The target is an amidase domain-containing protein from Ruminococcus gnavus.

Target sequence: MQPKEAYALINAKEYARAHAIIPDFSYRVYLSDCTNFASHILREGGFDPNPDWHYNGDLYPTGNLIWIQASGFVQYWSLIRGYLGEVCTDATEVNAYADEGDFLVWKNSDTYEWYHTQFVQSKNMLAEISCTQHTPNYFNVNFNSRVDSTTFDTNKVYIVDMP

Starting nanobody, numbered sequentially along the chain: QVQLVESGGGLVQAGGSLTLSCVASGRTFSIYAMGWFRQAPGKEREFVAAINRSGDLINYADSVKGRFTISRDDAKNTVYLQMNSLKPEETAVYYCAALVRRRYRTNGGGYDYWGQGTQVTVSS

Here is the predicted structure of the unmutated complex.
Amino acid sequence: MQPKEAYALINAKEYARAHAIIPDFSYRVYLSDCTNFASHILREGGFDPNPDWHYNGDLYPTGNLIWIQASGFVQYWSLIRGYLGEVCTDATEVNAYADEGDFLVWKNSDTYEWYHTQFVQSKNMLAEISCTQHTPNYFNVNFNSRVDSTTFDTNKVYIVDMP
Amino acid sequence: QVQLVESGGGLVQAGGSLTLSCVASGRTFSIYAMGWFRQAPGKEREFVAAINRSGDLINYADSVKGRFTISRDDAKNTVYLQMNSLKPEETAVYYCAALVRRRYRTNGGGYDYWGQGTQVTVSS
Repeated sequence: MQPKEAYALINAKEYARAHAIIPDFSYRVYLSDCTNFASHILREGGFDPNPDWHYNGDLYPTGNLIWIQASGFVQYWSLIRGYLGEVCTDATEVNAYADEGDFLVWKNSDTYEWYHTQFVQSKNMLAEISCTQHTPNYFNVNFNSRVDSTTFDTNKVYIVDMP
Repeated sequence: QVQLVESGGGLVQAGGSLTLSCVASGRTFSIYAMGWFRQAPGKEREFVAAINRSGDLINYADSVKGRFTISRDDAKNTVYLQMNSLKPEETAVYYCAALVRRRYRTNGGGYDYWGQGTQVTVSS
């Protein structure tokens, strides 16, 4: 049994803010960098690397599949570490169930591909979340501005529900 | 509360197969993600496999991918672990565990309810 980890949300949010637009070049930057960035945020949020989830520094590839790929990230954090959140099939559910500090992981409903990971930066007084991400890089953009009435026809969002 | 009872453990030759079952009683089975963990003597408990409520999020430990299959049958309140091509190093007590969404828990991560375990012994 591992010691209970304390999520340093303030550190996670500040890291995400500082490196949303200009990456942290102490890490490798991938062409598809969204999950690598999410893992950086969790590390800065106080989660130490371990044999299952780590960045390898100079090794190629840098980090294991759990660190750099959406599929590995969501499975590990939800089912192994127990930060299981809702599976959302529309924007109303995403806004209702996600809170700042959570992660959103996208899956295509037709191909079953896990393809994107976002950090939930904030939630406003209307219970609308805003996200920070790489690929494309942006900071604190309102979730509703990035989706439309057809988005969830072919997608689901899985929440990694952080403390 | 939920009680979890594992069964199907036993002695098996290396390369053999075994199916573990875990029957849940108490609250509705369909609200839980379910997992299998194992602990060999002198080692820490390790993750084996897990499946979410709807069955569309599944994860396996790398050491068992392609050989083990987790499944669930909500009508029988049962989660299964089919273990094929068993290796001696997979000798362990296997535990079933249940996980509710974090927002309904009083602590951080980790599984909420655990069975008593069932022994699997793989002879070489």

All structures and binding outcomes here are computed from models of the complex, not measured.

The first candidate changes binder Asn52 to Ile and Leu99 to Trp. Asn52, in CDR2, only grazes target Leu79, Val87 and Tyr158, while Leu99, in CDR3, rests against target Gly82 and Leu84. Predicted binding is sharply reduced, and the starting design remains the incumbent. The model finds no reliable placement for the candidate. Tryptophan may be too bulky for the space beside target Gly82, although the two changes cannot be separated.

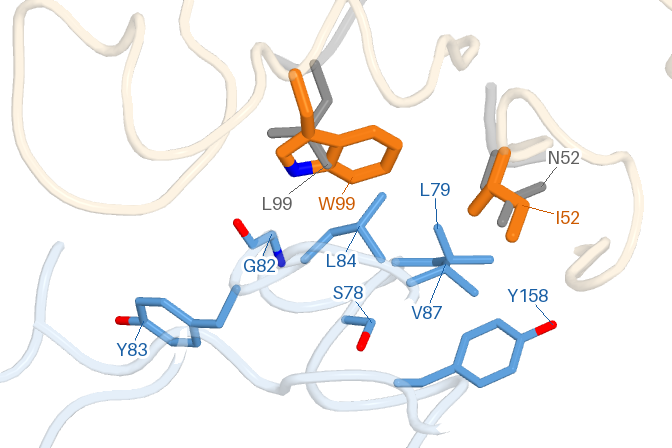
Binder Leu99 to Trp and Asn52 to Ile near target Leu79, Gly82, Leu84 and Tyr158, with old side chains gray, new ones orange and target residues blue. Only one of the repeated predictions is pictured each time, with dashes for its possible hydrogen bonds; a bond that most other predictions lack is treated as absent in the text.

The next candidate changes Arg101 to Phe in CDR3, where the arginine lies against target Glu86 and forms a salt bridge with it. This is expected to help, and the candidate becomes the incumbent. Phe101 lies along target Leu84, Gly85 and Glu86, while binder Arg103 leaves target Tyr97 and takes over the salt bridge. With a neighbor able to pair with Glu86, the gain may owe as much to removing an arginine from a crowded, positive loop as to adding a ring.

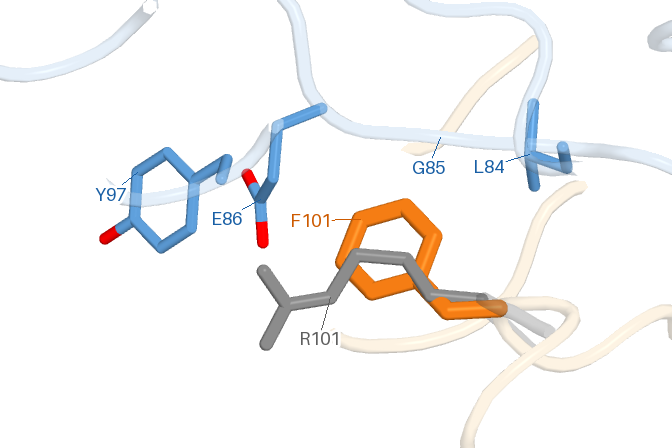
Binder Arg101 to Phe, with target Leu84, Gly85, Glu86 and Tyr97.

Three CDR3 changes follow together: Phe101 to Ile, Arg102 to Ile and Arg103 to Trp. Besides the contacts of Phe101 and Arg103 just described, Arg102 touches target Tyr83, Asp161 and Pro163 and makes a backbone hydrogen bond with Leu84. The candidate is a far poorer predicted binder and is set aside. No dependable complex emerges. Losing both arginines plausibly leaves the loop ill matched to the acidic target residues nearby.

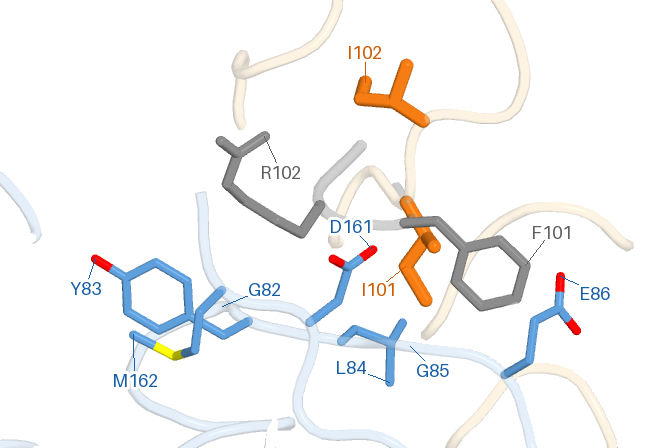
Binder Arg102 to Ile and Phe101 to Ile, overlaid on the earlier design's pose near target Tyr83, Leu84, Glu86 and Asp161.

Binder Tyr111, a CDR3 residue that hydrogen-bonds to the backbone of target Leu79, is changed to His. This is predicted to be severely damaging, so the incumbent stands. The model cannot settle on a binding mode. Histidine is aromatic and can donate a hydrogen bond, but it is shorter and probably cannot reach the backbone that the tyrosine does.

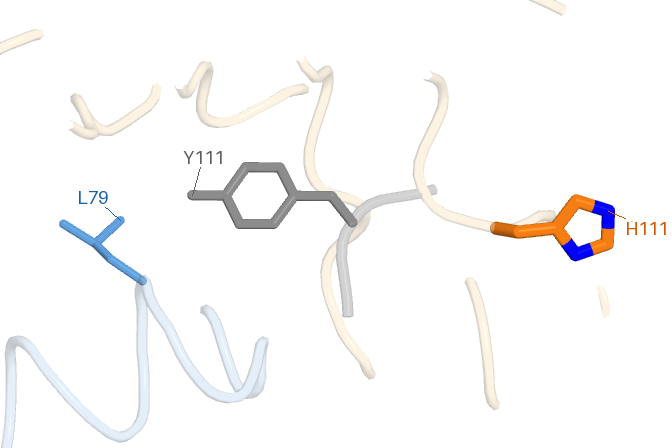
Binder Tyr111 to His, overlaid on the earlier design's pose beside target Leu79.

The next candidate combines Tyr32 to Leu and Met34 to Val in CDR1 with Asn52 to Asp. Neither CDR1 residue has a persistent target contact, and Asn52 brushes target Leu79, Leu84 and Val87. The combination is predicted to be advantageous, and all three changes are carried forward. Leu32 now sits against target Leu84 and Gly85, which Phe101 vacates; Val34 makes no lasting contact, and Asp52 stays peripheral. Binder Asp56 gains a salt bridge with target Lys107, while binder Asn59 and Arg105 gain hydrogen bonds to target Gln75 and the Leu84 backbone, respectively. The new hydrophobic contact is a plausible contributor, but this candidate alone cannot establish that.

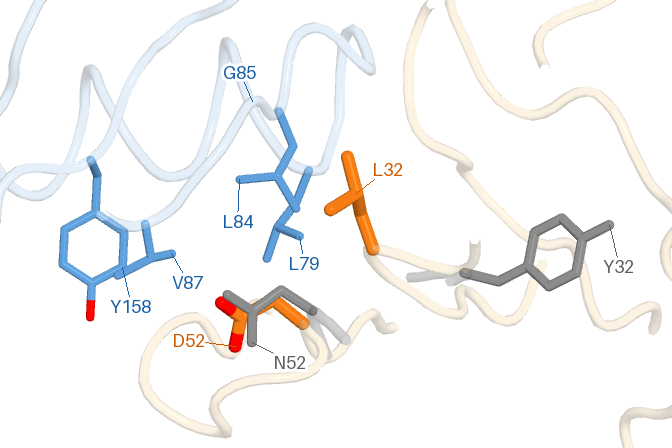
Binder Asn52 to Asp and Tyr32 to Leu, with target Leu79, Leu84, Gly85, Val87 and Tyr158.

Leu32 to Ser, Leu99 to Tyr and Gly110 to Thr are then tried together. The two leucines cover target Gly82, Leu84 and Gly85 between them, and Gly110, in CDR3, lightly touches target Arg81 and Gly82. By the model, this candidate is much less likely to bind, and it is dropped. Its position on the target is unresolved. Lost hydrophobic cover at 32, another large ring at 99 or reduced backbone freedom at 110 could each be responsible.

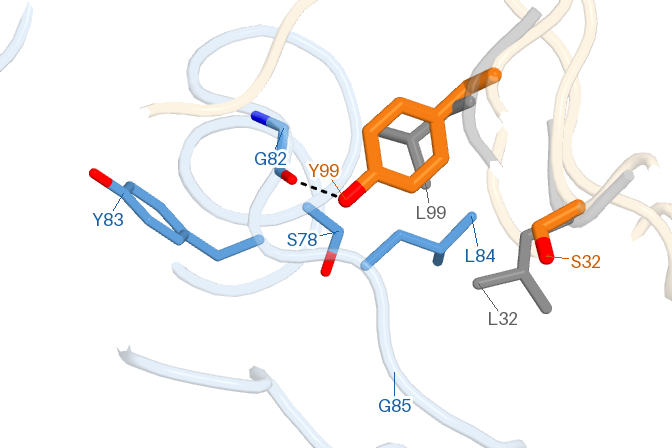
Binder Leu99 to Tyr and Leu32 to Ser, with target Ser78, Gly82, Tyr83, Leu84 and Gly85.

Binder Phe101, which by now leans only on target Glu86, is changed to Ala. The result is a better predicted binder and the new incumbent. Ala101 scarcely reaches Glu86, which gains a salt bridge with binder Arg53, and binder Leu99 loses contact with target Leu84. The ring appears dispensable once Leu32 covers its former site, and removing it may give Arg53 access to the glutamate.

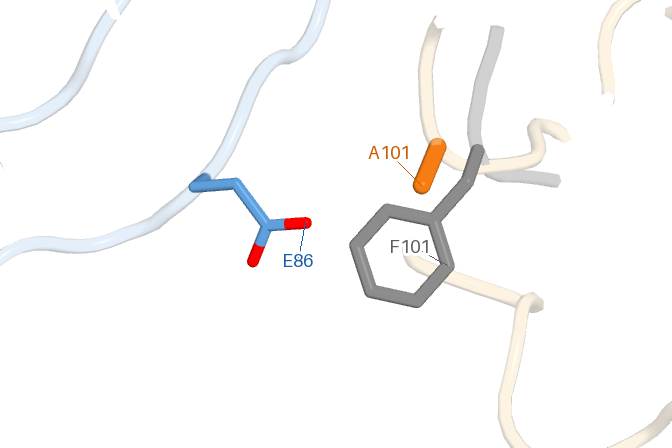
Binder Phe101 to Ala, beside target Glu86.

Another candidate changes Leu32 to Met and, in CDR2, Asp56 to Lys and Leu57 to Ile. Leu32 contacts target Leu84 and Gly85. Asp56 forms salt bridges with target Lys107 and Lys156 and both touches and hydrogen-bonds to Tyr158, while Leu57 nestles among target Val74, Leu79, Trp114 and Tyr158. The set is expected to hurt greatly and is not kept. The model yields no trustworthy arrangement. Placing a lysine beside target lysines is the most obvious liability, though the altered hydrophobic shapes may also matter.

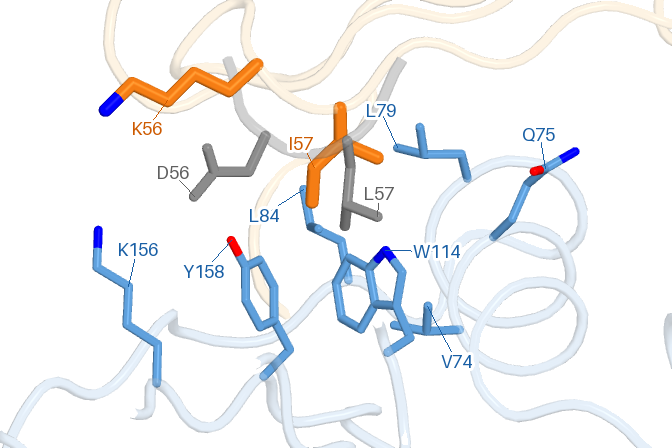
Binder Leu57 to Ile and Asp56 to Lys, with target Val74, Leu79, Trp114, Lys156 and Tyr158.

Changing Leu32 to Tyr restores the starting residue at the contact with target Leu84 and Gly85. Predicted binding is reduced, and leucine stays. Tyr32 keeps both contacts and adds a hydrogen bond to target Glu86, and binder Arg102 gains one to the backbone of target Asp161, so the contacts do not explain the decline. The comparison does suggest that Leu32 contributed to the earlier three-change gain.

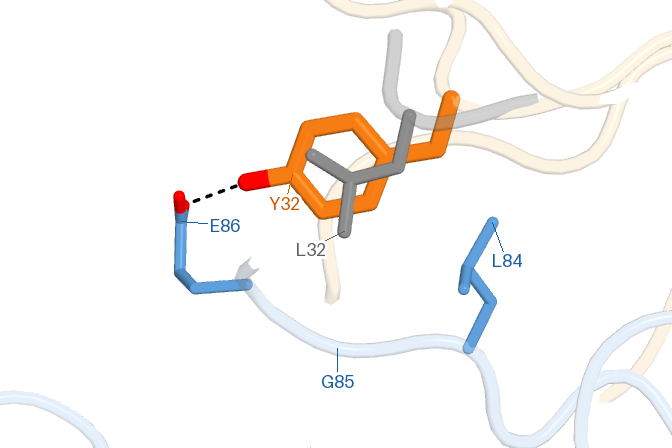
Binder Leu32 to Tyr, with target Leu84, Gly85 and Glu86.

Asp52 to Asn reverses another change, at a residue that skims target Leu79, Leu84, Val87 and Tyr158. It is predicted to be tolerated, without clear benefit, and the incumbent is retained. Asn52 is similarly peripheral, and binder Leu99 regains contact with target Leu84. The charge at 52 seems to matter little, presumably because it has no close partner.

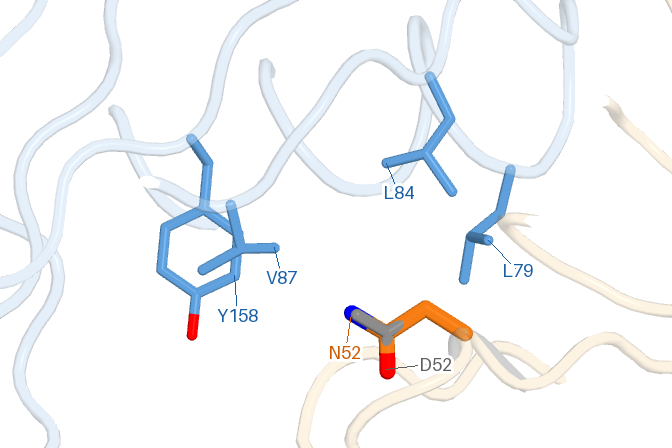
Binder Asp52 to Asn, with target Leu79, Leu84, Val87 and Tyr158.

Binder Thr106, in CDR3, has no sustained contact with the target and is changed to Val. Predicted binding is essentially unchanged, and threonine is kept. Val106 also stays clear of the target, although binder Asn59 and Leu99 pick up contacts with target Ile80 and Leu84, respectively. Exchanging similarly shaped side chains outside the interface probably disturbs little.

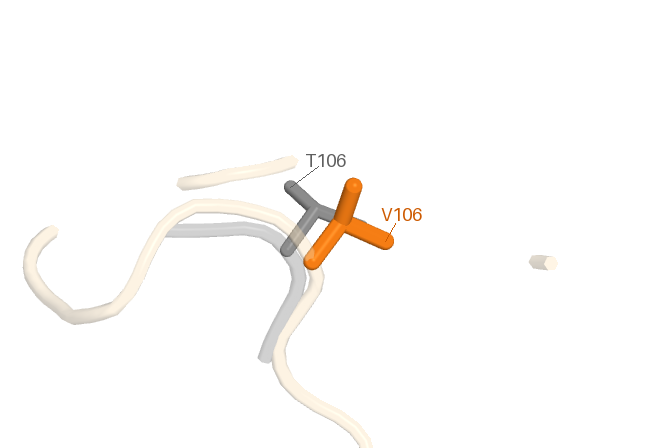
Binder Thr106 to Val, with no target residue near enough to be drawn.

The next candidate pairs Asn59 to Gly, in CDR2, with Tyr111 to Gln. Asn59 hydrogen-bonds to target Gln75 and touches Leu79; Tyr111 bonds to the target Leu79 backbone and lies against Leu79 and Gly82. This is a poorer predicted binder, and neither change is adopted. Both replacements make only glancing contact and lose the hydrogen bonds. Binder Asp56 also parts from target Tyr158, and binder Arg102 loses a salt bridge with target Asp102. A looser hold on the target helix bearing Gln75 and Leu79 may thus unsettle the wider interface.

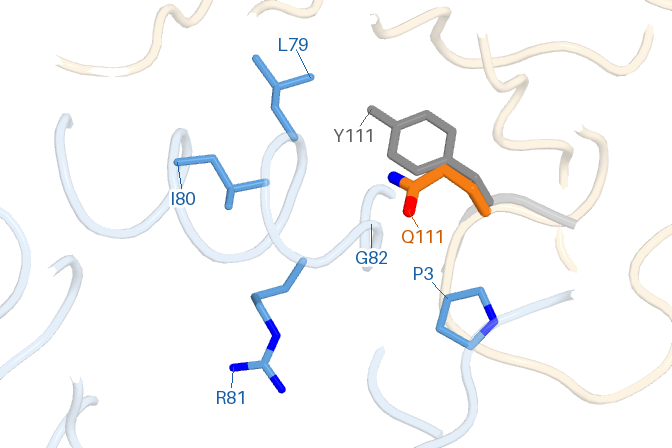
Binder Tyr111 to Gln, with target Pro3, Leu79, Ile80, Arg81 and Gly82.

Ser54 to Arg, in CDR2, is tried with Leu99 to Ser. Ser54 just reaches target Tyr158, and Leu99 rests on target Gly82. Predicted binding is improved, and this candidate becomes the incumbent. Arg54 lies against target Val87, despite the like charge of nearby Lys156. Ser99 keeps the Gly82 contact and hydrogen-bonds to its backbone, while binder Gly110 loses its own bond there. Binder Asn59, Tyr111 and framework Trp114 gain contacts with target Ile80, Arg81 and Met1, respectively. A small polar residue may suit the exposed backbone at Gly82, but neither change is tested alone.

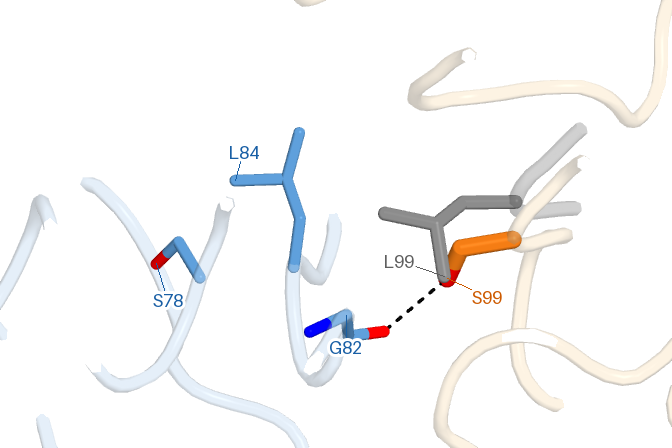
Binder Leu99 to Ser, with target Ser78, Gly82 and Leu84.

Asn59 to Gln is combined with Tyr111 to Ile. The original residues hydrogen-bond to target Gln75 and the Leu79 backbone, respectively, and together cover target Leu79 through Gly82. The pair is predicted to be highly damaging and is discarded. No convincing complex is obtained. Isoleucine cannot supply the tyrosine's hydrogen bond, and the longer glutamine may misplace its amide.

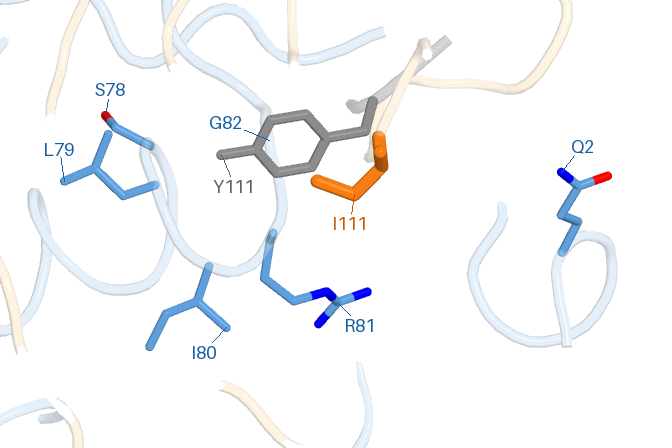
Binder Tyr111 to Ile, with target Gln2, Ser78, Leu79, Ile80, Arg81 and Gly82.

Asp52 to Asn is revisited in the new incumbent, where Asp52 makes faint contact with target Leu79 and Leu84. The candidate is about equally likely to bind, by the model, and aspartate stays. Asn52 keeps those faint contacts, while binder Leu57 and Trp114 lose touch with target Tyr158 and Met1, respectively. Position 52 again appears indifferent to the choice between acid and amide.

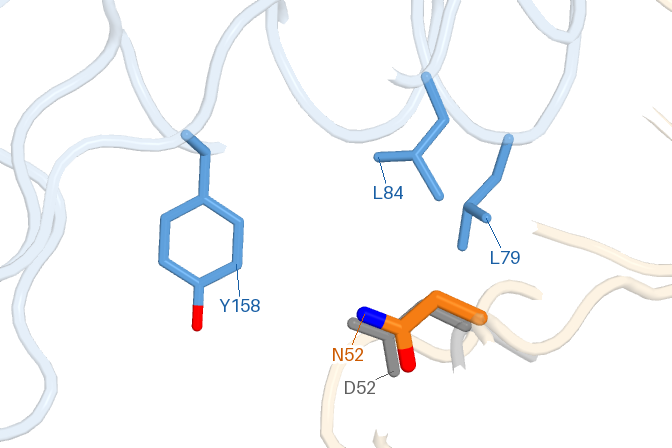
Binder Asp52 to Asn, with target Leu79, Leu84 and Tyr158.

The best design overall carries Tyr32 to Leu, Met34 to Val, Asn52 to Asp, Ser54 to Arg, Leu99 to Ser and Arg101 to Ala. It is a far better predicted binder than the starting nanobody, and its interface is modeled with confidence.

Final sequence: QVQLVESGGGLVQAGGSLTLSCVASGRTFSILAVGWFRQAPGKEREFVAAIDRRGDLINYADSVKGRFTISRDDAKNTVYLQMNSLKPEETAVYYCAASVARRYRTNGGGYDYWGQGTQVTVSS

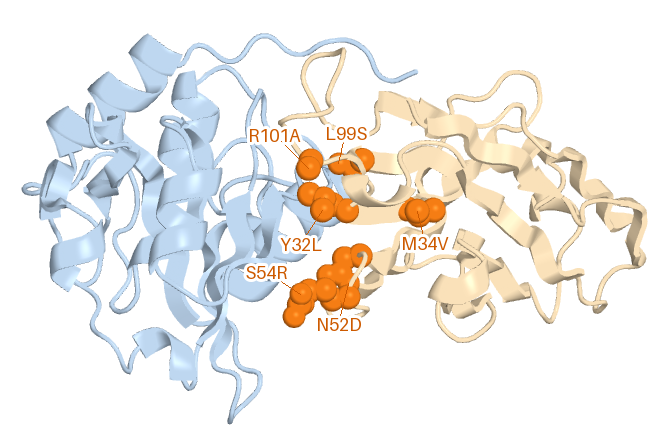
The whole final complex, with the target pale blue, the binder pale orange and side chains that differ from the start as orange spheres.

The predictions favor a binder that grips the target's helix around Leu79 and the stretch running on to Val87. Binder Tyr111 has the clearest support, combining a broad ring with a hydrogen bond to the target Leu79 backbone; every candidate replacing it fares worse. Binder Phe47, Ala50 and Leu57 add hydrophobic cover around target Leu79 and Ile80, and Asn59 offers an amide to target Gln75. Leucine is preferred to tyrosine at binder position 32, against target Leu84 and Gly85, and small residues are favored at 101 and, less certainly, 99.

Around this core, the models favor complementary charge: binder Asp56 bonded to target Tyr158 near Lys107 and Lys156, binder Arg102 paired with target Asp99, Asp102 and Asp161, and binder Arg105 paired with target Asp161. Binder positions 52 and 106 tolerate the conservative changes tried. The predictions argue against replacing Tyr111 and, on the weaker evidence of combined changes, against large rings at 99, a positive charge at 56 and hydrophobic replacements for the arginines at 102 and 103.